The binder, an antibody Fv, covered a patch of strands, loops and short helical turns on MJ1618, an uncharacterized protein from Methanocaldococcus jannaschii. Much of this surface came from an acidic stretch near the C-terminus, bordered by tyrosines, histidines and aliphatic side chains.

Target: MITMKIIKTEYDKIKPYITKDGSIIRELLHPNIYKGVKQSLAEAIVPVGSKTLLHKHYTSEEIYYILEGRGLMTLDNEKFEVKKGDTIYIPPKTPHKIENIGNVPLKILCCSYPPYSHEDTEILE

Starting design: VH: QVQLVQSGAEVKKPGSSVKVSCKASGGDFDEATYSWVRQAPGQGLEYLGWIKRSRGLIKYNEKFKGRVTITADKSTSTAYMELSSLRSEDTAVYYCARREGEYPDDSDYGEYWGQGTMVTVSS VL: DVVMTQSPLSLPVTLGQPASISCRSSQSVEDHRGHDQLYWFQQRPGQSPRRLIYKVSNRDSGVPDRFSGSGSGTDFTLKISRVEAEDVGVYYCMQFVNRRVTFGQGTKLEIK

The two are predicted to dock like this:
Amino acid sequence: MITMKIIKTEYDKIKPYITKDGSIIRELLHPNIYKGVKQSLAEAIVPVGSKTLLHKHYTSEEIYYILEGRGLMTLDNEKFEVKKGDTIYIPPKTPHKIENIGNVPLKILCCSYPPYSHEDTEILE
Amino acid sequence: QVQLVQSGAEVKKPGSSVKVSCKASGGDFDEATYSWVRQAPGQGLEYLGWIKRSRGLIKYNEKFKGRVTITADKSTSTAYMELSSLRSEDTAVYYCARREGEYPDDSDYGEYWGQGTMVTVSS
Amino acid sequence: DVVMTQSPLSLPVTLGQPASISCRSSQSVEDHRGHDQLYWFQQRPGQSPRRLIYKVSNRDSGVPDRFSGSGSGTDFTLKISRVEAEDVGVYYCMQFVNRRVTFGQGTKLEIK
């Protein structure tokens, strides 16, 4: 009988880091920490008045789930507003960025399959 | 324990092609990134490109676009680099390197280099 | 293209003395998620290159603690606190940002 390995991370034990664009990232789950998982989950916080860099992933698809705040999403050639509770699918090879257009920090869960990696990611601006 | 063993030295004529192999043992072949780097006699390191087979990712140094092809064969755990239209300035030692781990965190687990393959291009 | 410029290119050092090698990039080596993708390699005479430092300051397994890396933005430094005879060789910095790899020219360290 194979016993299931329990993989749990605790938010308060995850060290955040600040990106070049000022976003605060917590890698909530990534296979580099827990080998064998097939997805990655990160929390991104975009400060008021800030936006992420335009970028794409060559192989990963992403799901953004908006936890808090209001954003302006650029997805390929389309722009649209997003708010708490919204879910956005981002296909592979699709340029995207998000801007905080609200008055509170914009909090986003980012799920990636295959997991996020810098080898897979190209910055476009 | 990861080991990289490259194919033997080659002497080639200008205009021909060379294909260097890099056989890996140990680790998970598919989950690593394989890079190719060359070094002309008395010169520094020059990057050719990299491949990660499990993701289908390949990136070439644009200097060599159209002349270099990098492939990987999971069934033999072997990475390959082929350089076509050879010139005398392509005379160099060609290295394969394997990088463990996956960005974005600080937990890179290792990097391994093959012994190098001397390719001499002479008429 | 990101250009990596090392200084000095030739570094004669007395045994037991410190050594410092500078590496400057023509643009930021910070990736999308804020990590500086700056690496240091050592190539001893007649050998394959060996990675010493990954992501600016992290020593690889088996690298002596007399080697340290530091820096941020576009300016990075490799230091050897006390040079030993086995440290003879050529040292390269390397960047790996936006899927592209560029090496510095190399710094030849010699015992004088």

All structures and effects on binding were predicted by computer, not measured. Numbering runs sequentially along each chain, not by an antibody scheme. Binder residues are marked VH or VL, and unmarked residues are the target's.

## Variant 1: Two CDR-L1 histidines

VL H32E replaced a histidine hydrogen-bonded to H55 and Y116, and VL H35Y replaced one resting against Y17. Predicted binding was essentially unchanged from the start. The glutamate bonded to Y116 and H118 and the tyrosine still met Y17, suggesting an even trade.

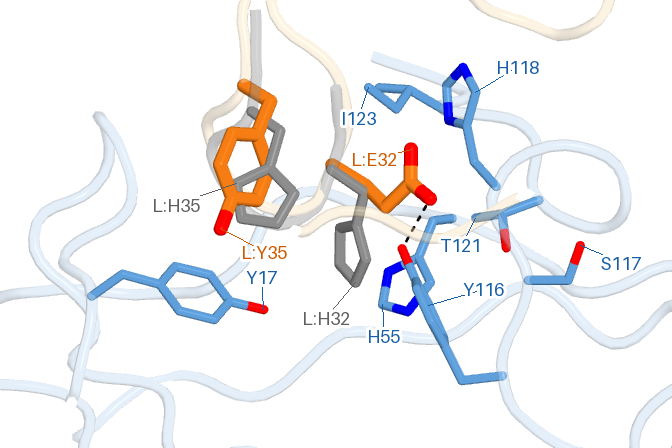
VL H32E and VL H35Y near Y17, H55 and Y116, with old side chains gray, new ones orange and target residues blue. The close-ups each come from a single predicted structure, whose polar contacts are dashed; the discussion ignores those that don't recur across predictions.

## Variant 2: Conservative swaps

VH T33S trimmed a threonine bonded to E119, while VL E30Q neutralized a glutamate bonded to the K20 backbone. The variant ranked level with the start. Serine kept its hydrogen bond; glutamine only touched K20, so that backbone bond seemed dispensable.

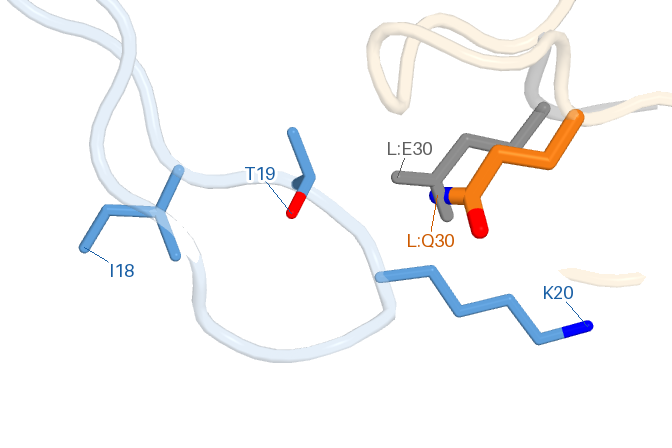
VL E30Q beside I18, T19 and K20.

## Variant 3: Removing two charges

VL E30T altered the same K20 contact, and VL R99F removed an arginine that hydrogen-bonded to Y58 and formed a salt bridge with E122. Predicted affinity held steady. Threonine stayed beside K20, while phenylalanine lay against Y58 and E119 through E122, implying that the salt bridge was replaceable.

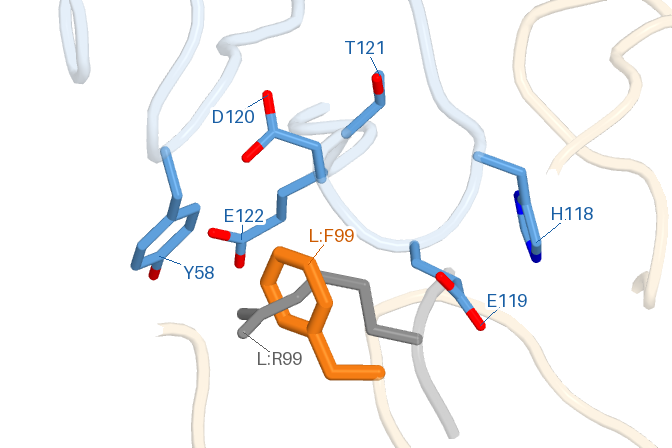
VL R99F with Y58, E119 and E122.

## Variant 4: Charges in CDR-H3

VH R99S removed a salt bridge to E119, and VH D105I a hydrogen bond to N32. The result was a predicted loss. Neither new residue held a contact, and VH T33 also let go of E119. Depriving that carboxylate of partners was a plausible cause, though the swaps were not separated.

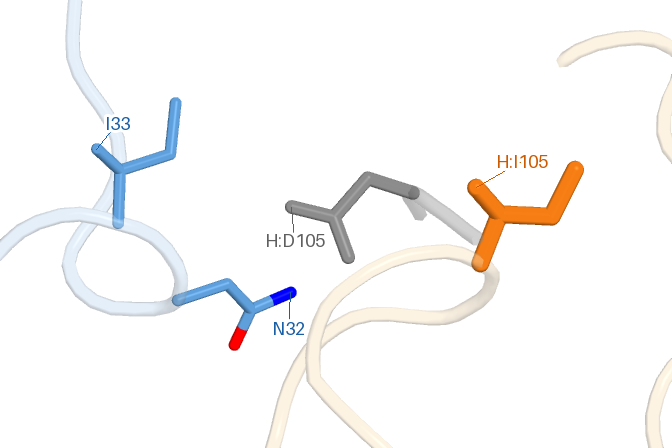
VH D105I near N32 and I33.

## Variant 5: Glycine in CDR-L3

VL R99G deleted the side chain that reached Y58, E119, T121 and E122. Predicted binding improved, and this became the current lead. Glycine merely grazed Y58, while VH K59 now met Y58 and VH E102 engaged H118. The loops may have settled differently, but the contacts did not clearly explain the gain.

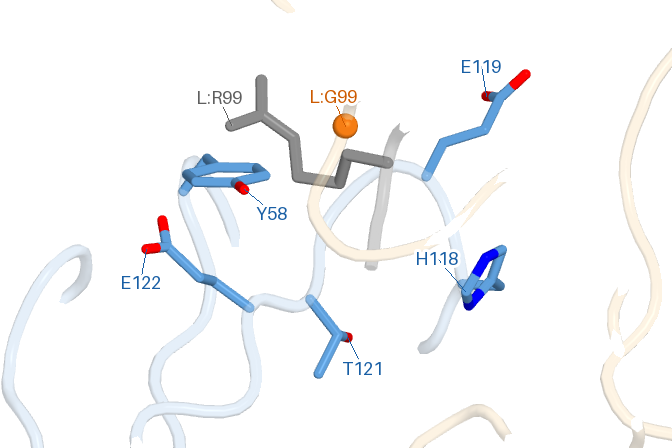
VL R99G beside Y58, T121 and E122.

## Variant 6: Larger VL side chains

VL Q37W enlarged a residue touching H118, and VL G99R reversed the glycine swap beside Y58. The pair ranked about even with the current lead. Tryptophan met H118 and arginine regained Y58 and E122, so additional contacts did not guarantee a predicted gain.

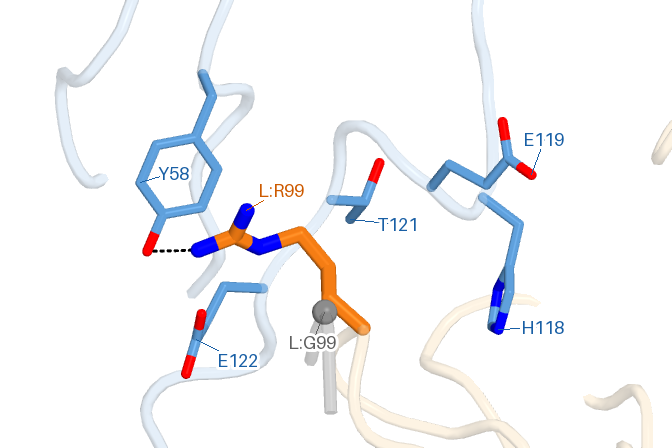
VL G99R among Y58, E119 and E122.

## Variant 7: Valine in CDR-L3

VL N98V replaced an asparagine that touched E122 and hydrogen-bonded to Y58 and the I123 backbone. Predicted affinity was lower. Valine kept only the E122 contact, probably because a branched, nonpolar side chain cannot satisfy the exposed backbone of a strand.

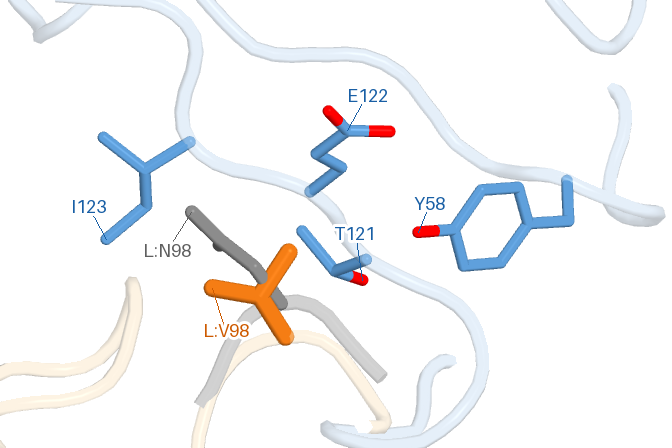
VL N98V near Y58, E122 and I123.

## Variant 8: Aromatics in CDR-L1

VL H35Y and VL Q37W changed the residues lying against Y17 and H118, respectively. Predicted binding hardly moved. Both kept their partners and tryptophan added a hydrogen bond to H118, suggesting room for larger rings but little reward.

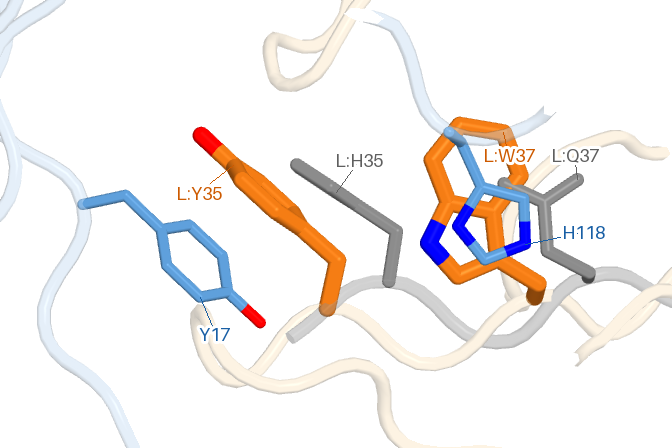
VL Q37W and VL H35Y with H118 and Y17.

## Variant 9: Glutamine and isoleucine

VL E30Q changed the glutamate bonded to K20, and VL H32I the histidine bonded to H55 and Y116. A slight predicted gain made this the current lead, with VL G99 retained. Glutamine touched K20, while isoleucine nestled among L53, H55, Y116, T121 and I123. Nonpolar burial may have helped, although neither swap was tested alone.

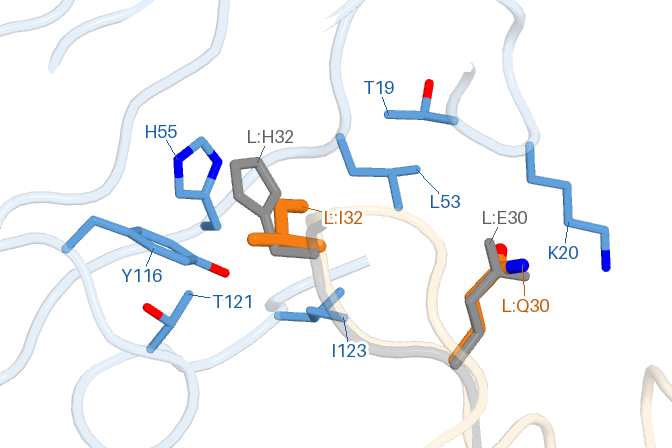
VL H32I and VL E30Q near K20, L53, H55, Y116 and I123.

## Variant 10: Two hydroxyl groups

VL I32S shrank the side chain in that pocket, and VL Q37Y replaced the glutamine against H118. This variant ranked lower. Tyrosine still met H118, but serine managed only a bond to Y116 and contact with I123, probably leaving the pocket underfilled.

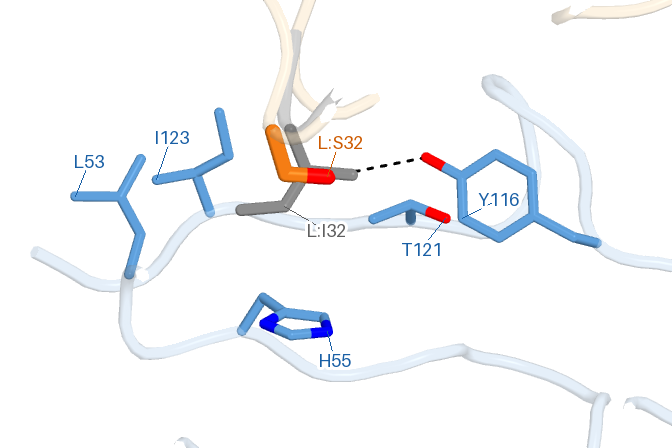
VL I32S among L53, H55, Y116 and I123.

## Variant 11: Two VH aromatics

VH W50H replaced a tryptophan lying against E119, and VH Y103L a tyrosine touching N32. The predicted loss was large. Leucine still reached N32, whereas histidine had no lasting contact. This pointed toward lost cover over E119, without excluding a role for the tyrosine.

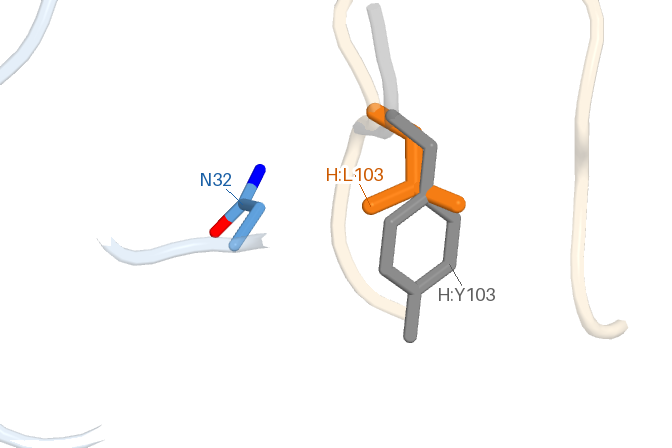
VH Y103L beside N32.

## Variant 12: Histidine and arginine

VL D31H changed an aspartate touching H118; VL N98R changed the asparagine at E122 and I123. Predicted binding was reduced. Histidine bonded to the H118 and T121 backbones, and arginine kept the I123 bond. However, VL I32 lost T121 and I123, so the bulkier residues may have displaced it.

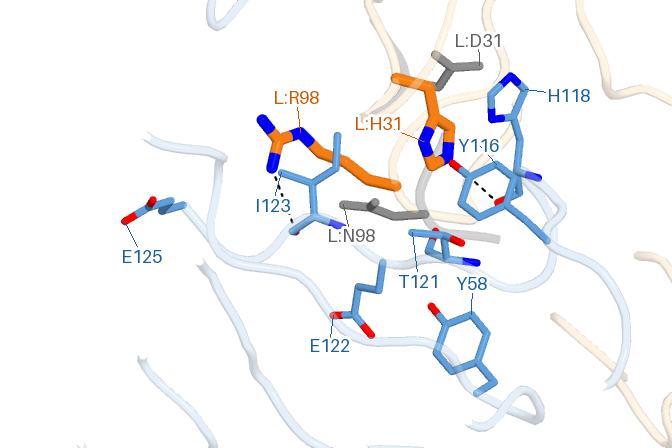
VL D31H and VL N98R near H118, T121, E122 and I123.

## Variant 13: A single tryptophan

VL Q37W alone replaced the glutamine against H118. Predicted affinity stayed about the same. The indole again hydrogen-bonded to H118, but VH P104 lost E27 and H30, perhaps offsetting any benefit.

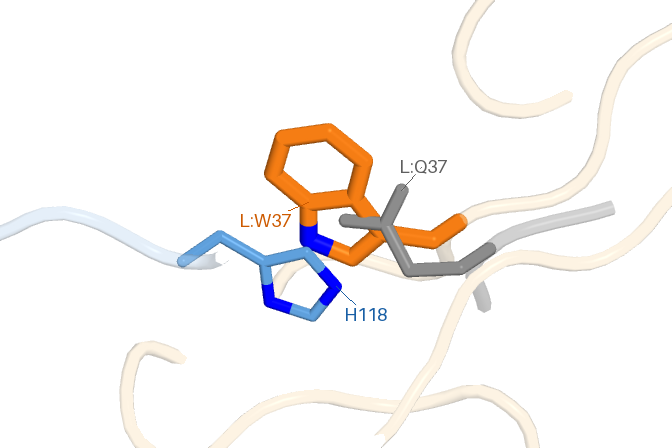
VL Q37W next to H118.

## Variant 14: Neighbors in CDR-L1

VL D31N neutralized the aspartate beside H118, and VL I32R replaced the isoleucine in the pocket around Y116. The variant ranked far lower. Asparagine bonded to H118, while arginine lost L53 and I123. A long, positively charged side chain probably fitted this partly nonpolar site poorly.

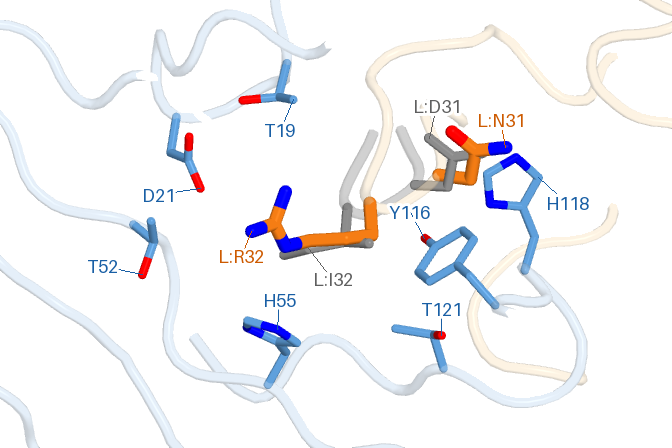
VL I32R and VL D31N with H55, Y116, H118 and T121.

## Variant 15: Basic residues in CDR-H2

VH K52R exchanged a lysine paired with E119, and VH R53L an arginine without a stable target partner. Predicted binding was unchanged. The new arginine preserved the salt bridge and leucine remained uninvolved, suggesting that either positive side chain could serve E119.

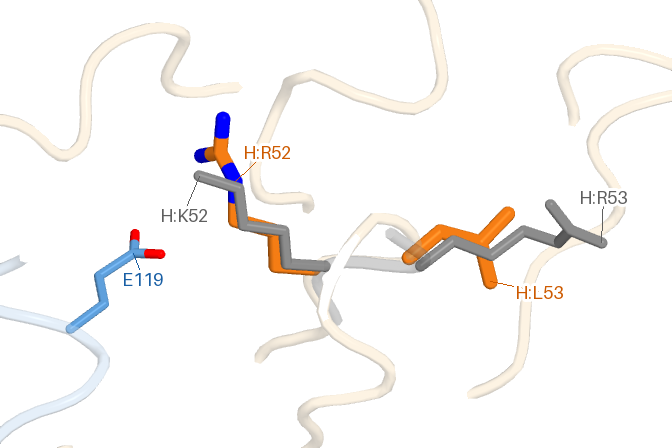
VH K52R and VH R53L shown with E119.

## Variant 16: Two glycines

VH G101E replaced a glycine with no persistent contact, and VL G99R one that grazed Y58. Predicted affinity was higher, and both swaps entered the current lead. Arginine recovered its Y58 bond and E122 salt bridge, while glutamate only brushed S117. Restoring arginine had brought no gain in variant 6, so the glutamate or the changed background may have mattered; the contacts left this unresolved.

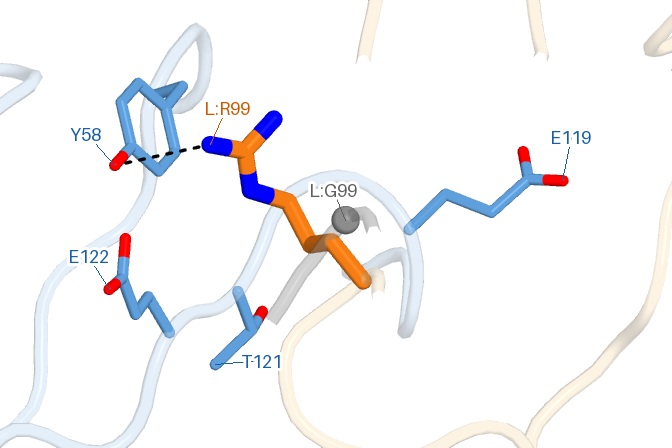
VL G99R alongside Y58, E119 and E122.

## Variant 17: The CDR-L1 arginine

VL R33I removed an arginine that paired with E27 and leaned on Y116. A predicted loss followed. Isoleucine touched I25, E27 and Y116, but nonpolar contact apparently could not replace the salt bridge.

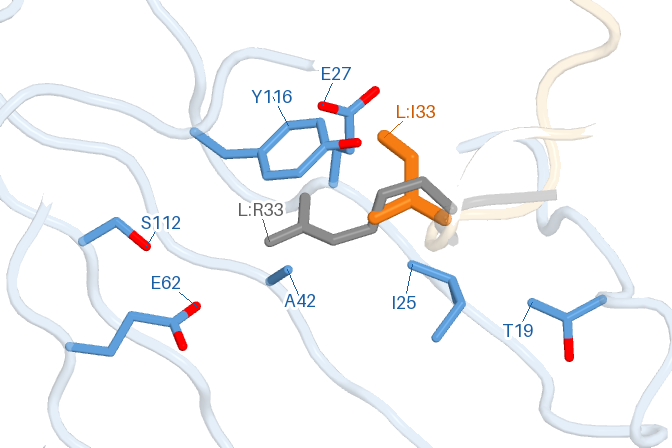
VL R33I near I25, E27 and Y116.

## Variant 18: Leucine and tryptophan

VL Q30L replaced a glutamine by then bonded to the I18 and K20 backbones, and VL R33W replaced the arginine paired with E27. Predicted binding was sharply reduced. Leucine touched K20, while tryptophan spread across Y17, I25, Y116 and H118, bonding to Y116. Losing the salt bridge and backbone bonds together likely outweighed that broad contact.

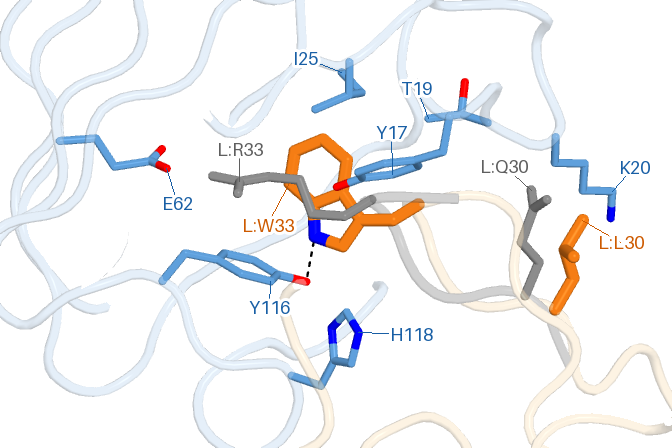
VL R33W and VL Q30L with Y17, K20, I25 and Y116.

## The resulting design

Variant 16 was the best overall, ranking far higher than the start. It carried VH G101E, VL E30Q and VL H32I, with VL R99 back in place.

Final design: VH: QVQLVQSGAEVKKPGSSVKVSCKASGGDFDEATYSWVRQAPGQGLEYLGWIKRSRGLIKYNEKFKGRVTITADKSTSTAYMELSSLRSEDTAVYYCARREEEYPDDSDYGEYWGQGTMVTVSS VL: DVVMTQSPLSLPVTLGQPASISCRSSQSVQDIRGHDQLYWFQQRPGQSPRRLIYKVSNRDSGVPDRFSGSGSGTDFTLKISRVEAEDVGVYYCMQFVNRRVTFGQGTKLEIK

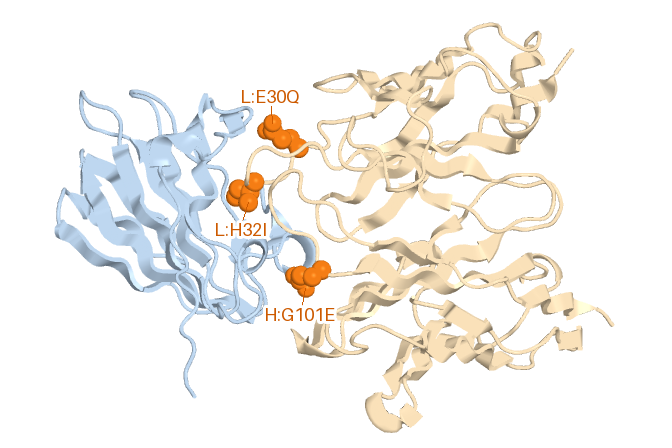
The final complex, with the target pale blue, the binder pale orange and side chains that differ from the start as orange spheres.

## What the predictions favored

The predictions favored positive charge placed directly against the target's acids. VH K52 and VH R99 paired with E119, supported by the hydroxyl of VH T33 and the large ring of VH W50. VH R55, never varied, paired with D120, and VL R33 with E27. Single swaps gave the clearest support for arginine at VL 33 and a hydrogen-bonding asparagine at VL 98. Paired swaps suggested a medium-sized nonpolar residue at VL 32.

VL 35 and VL 37 accepted larger aromatics without predicted benefit, and VL 99 tolerated very different residues. The changes to avoid were stripping partners from E119, making VL 33 or VL 98 hydrophobic, and putting serine or arginine at VL 32.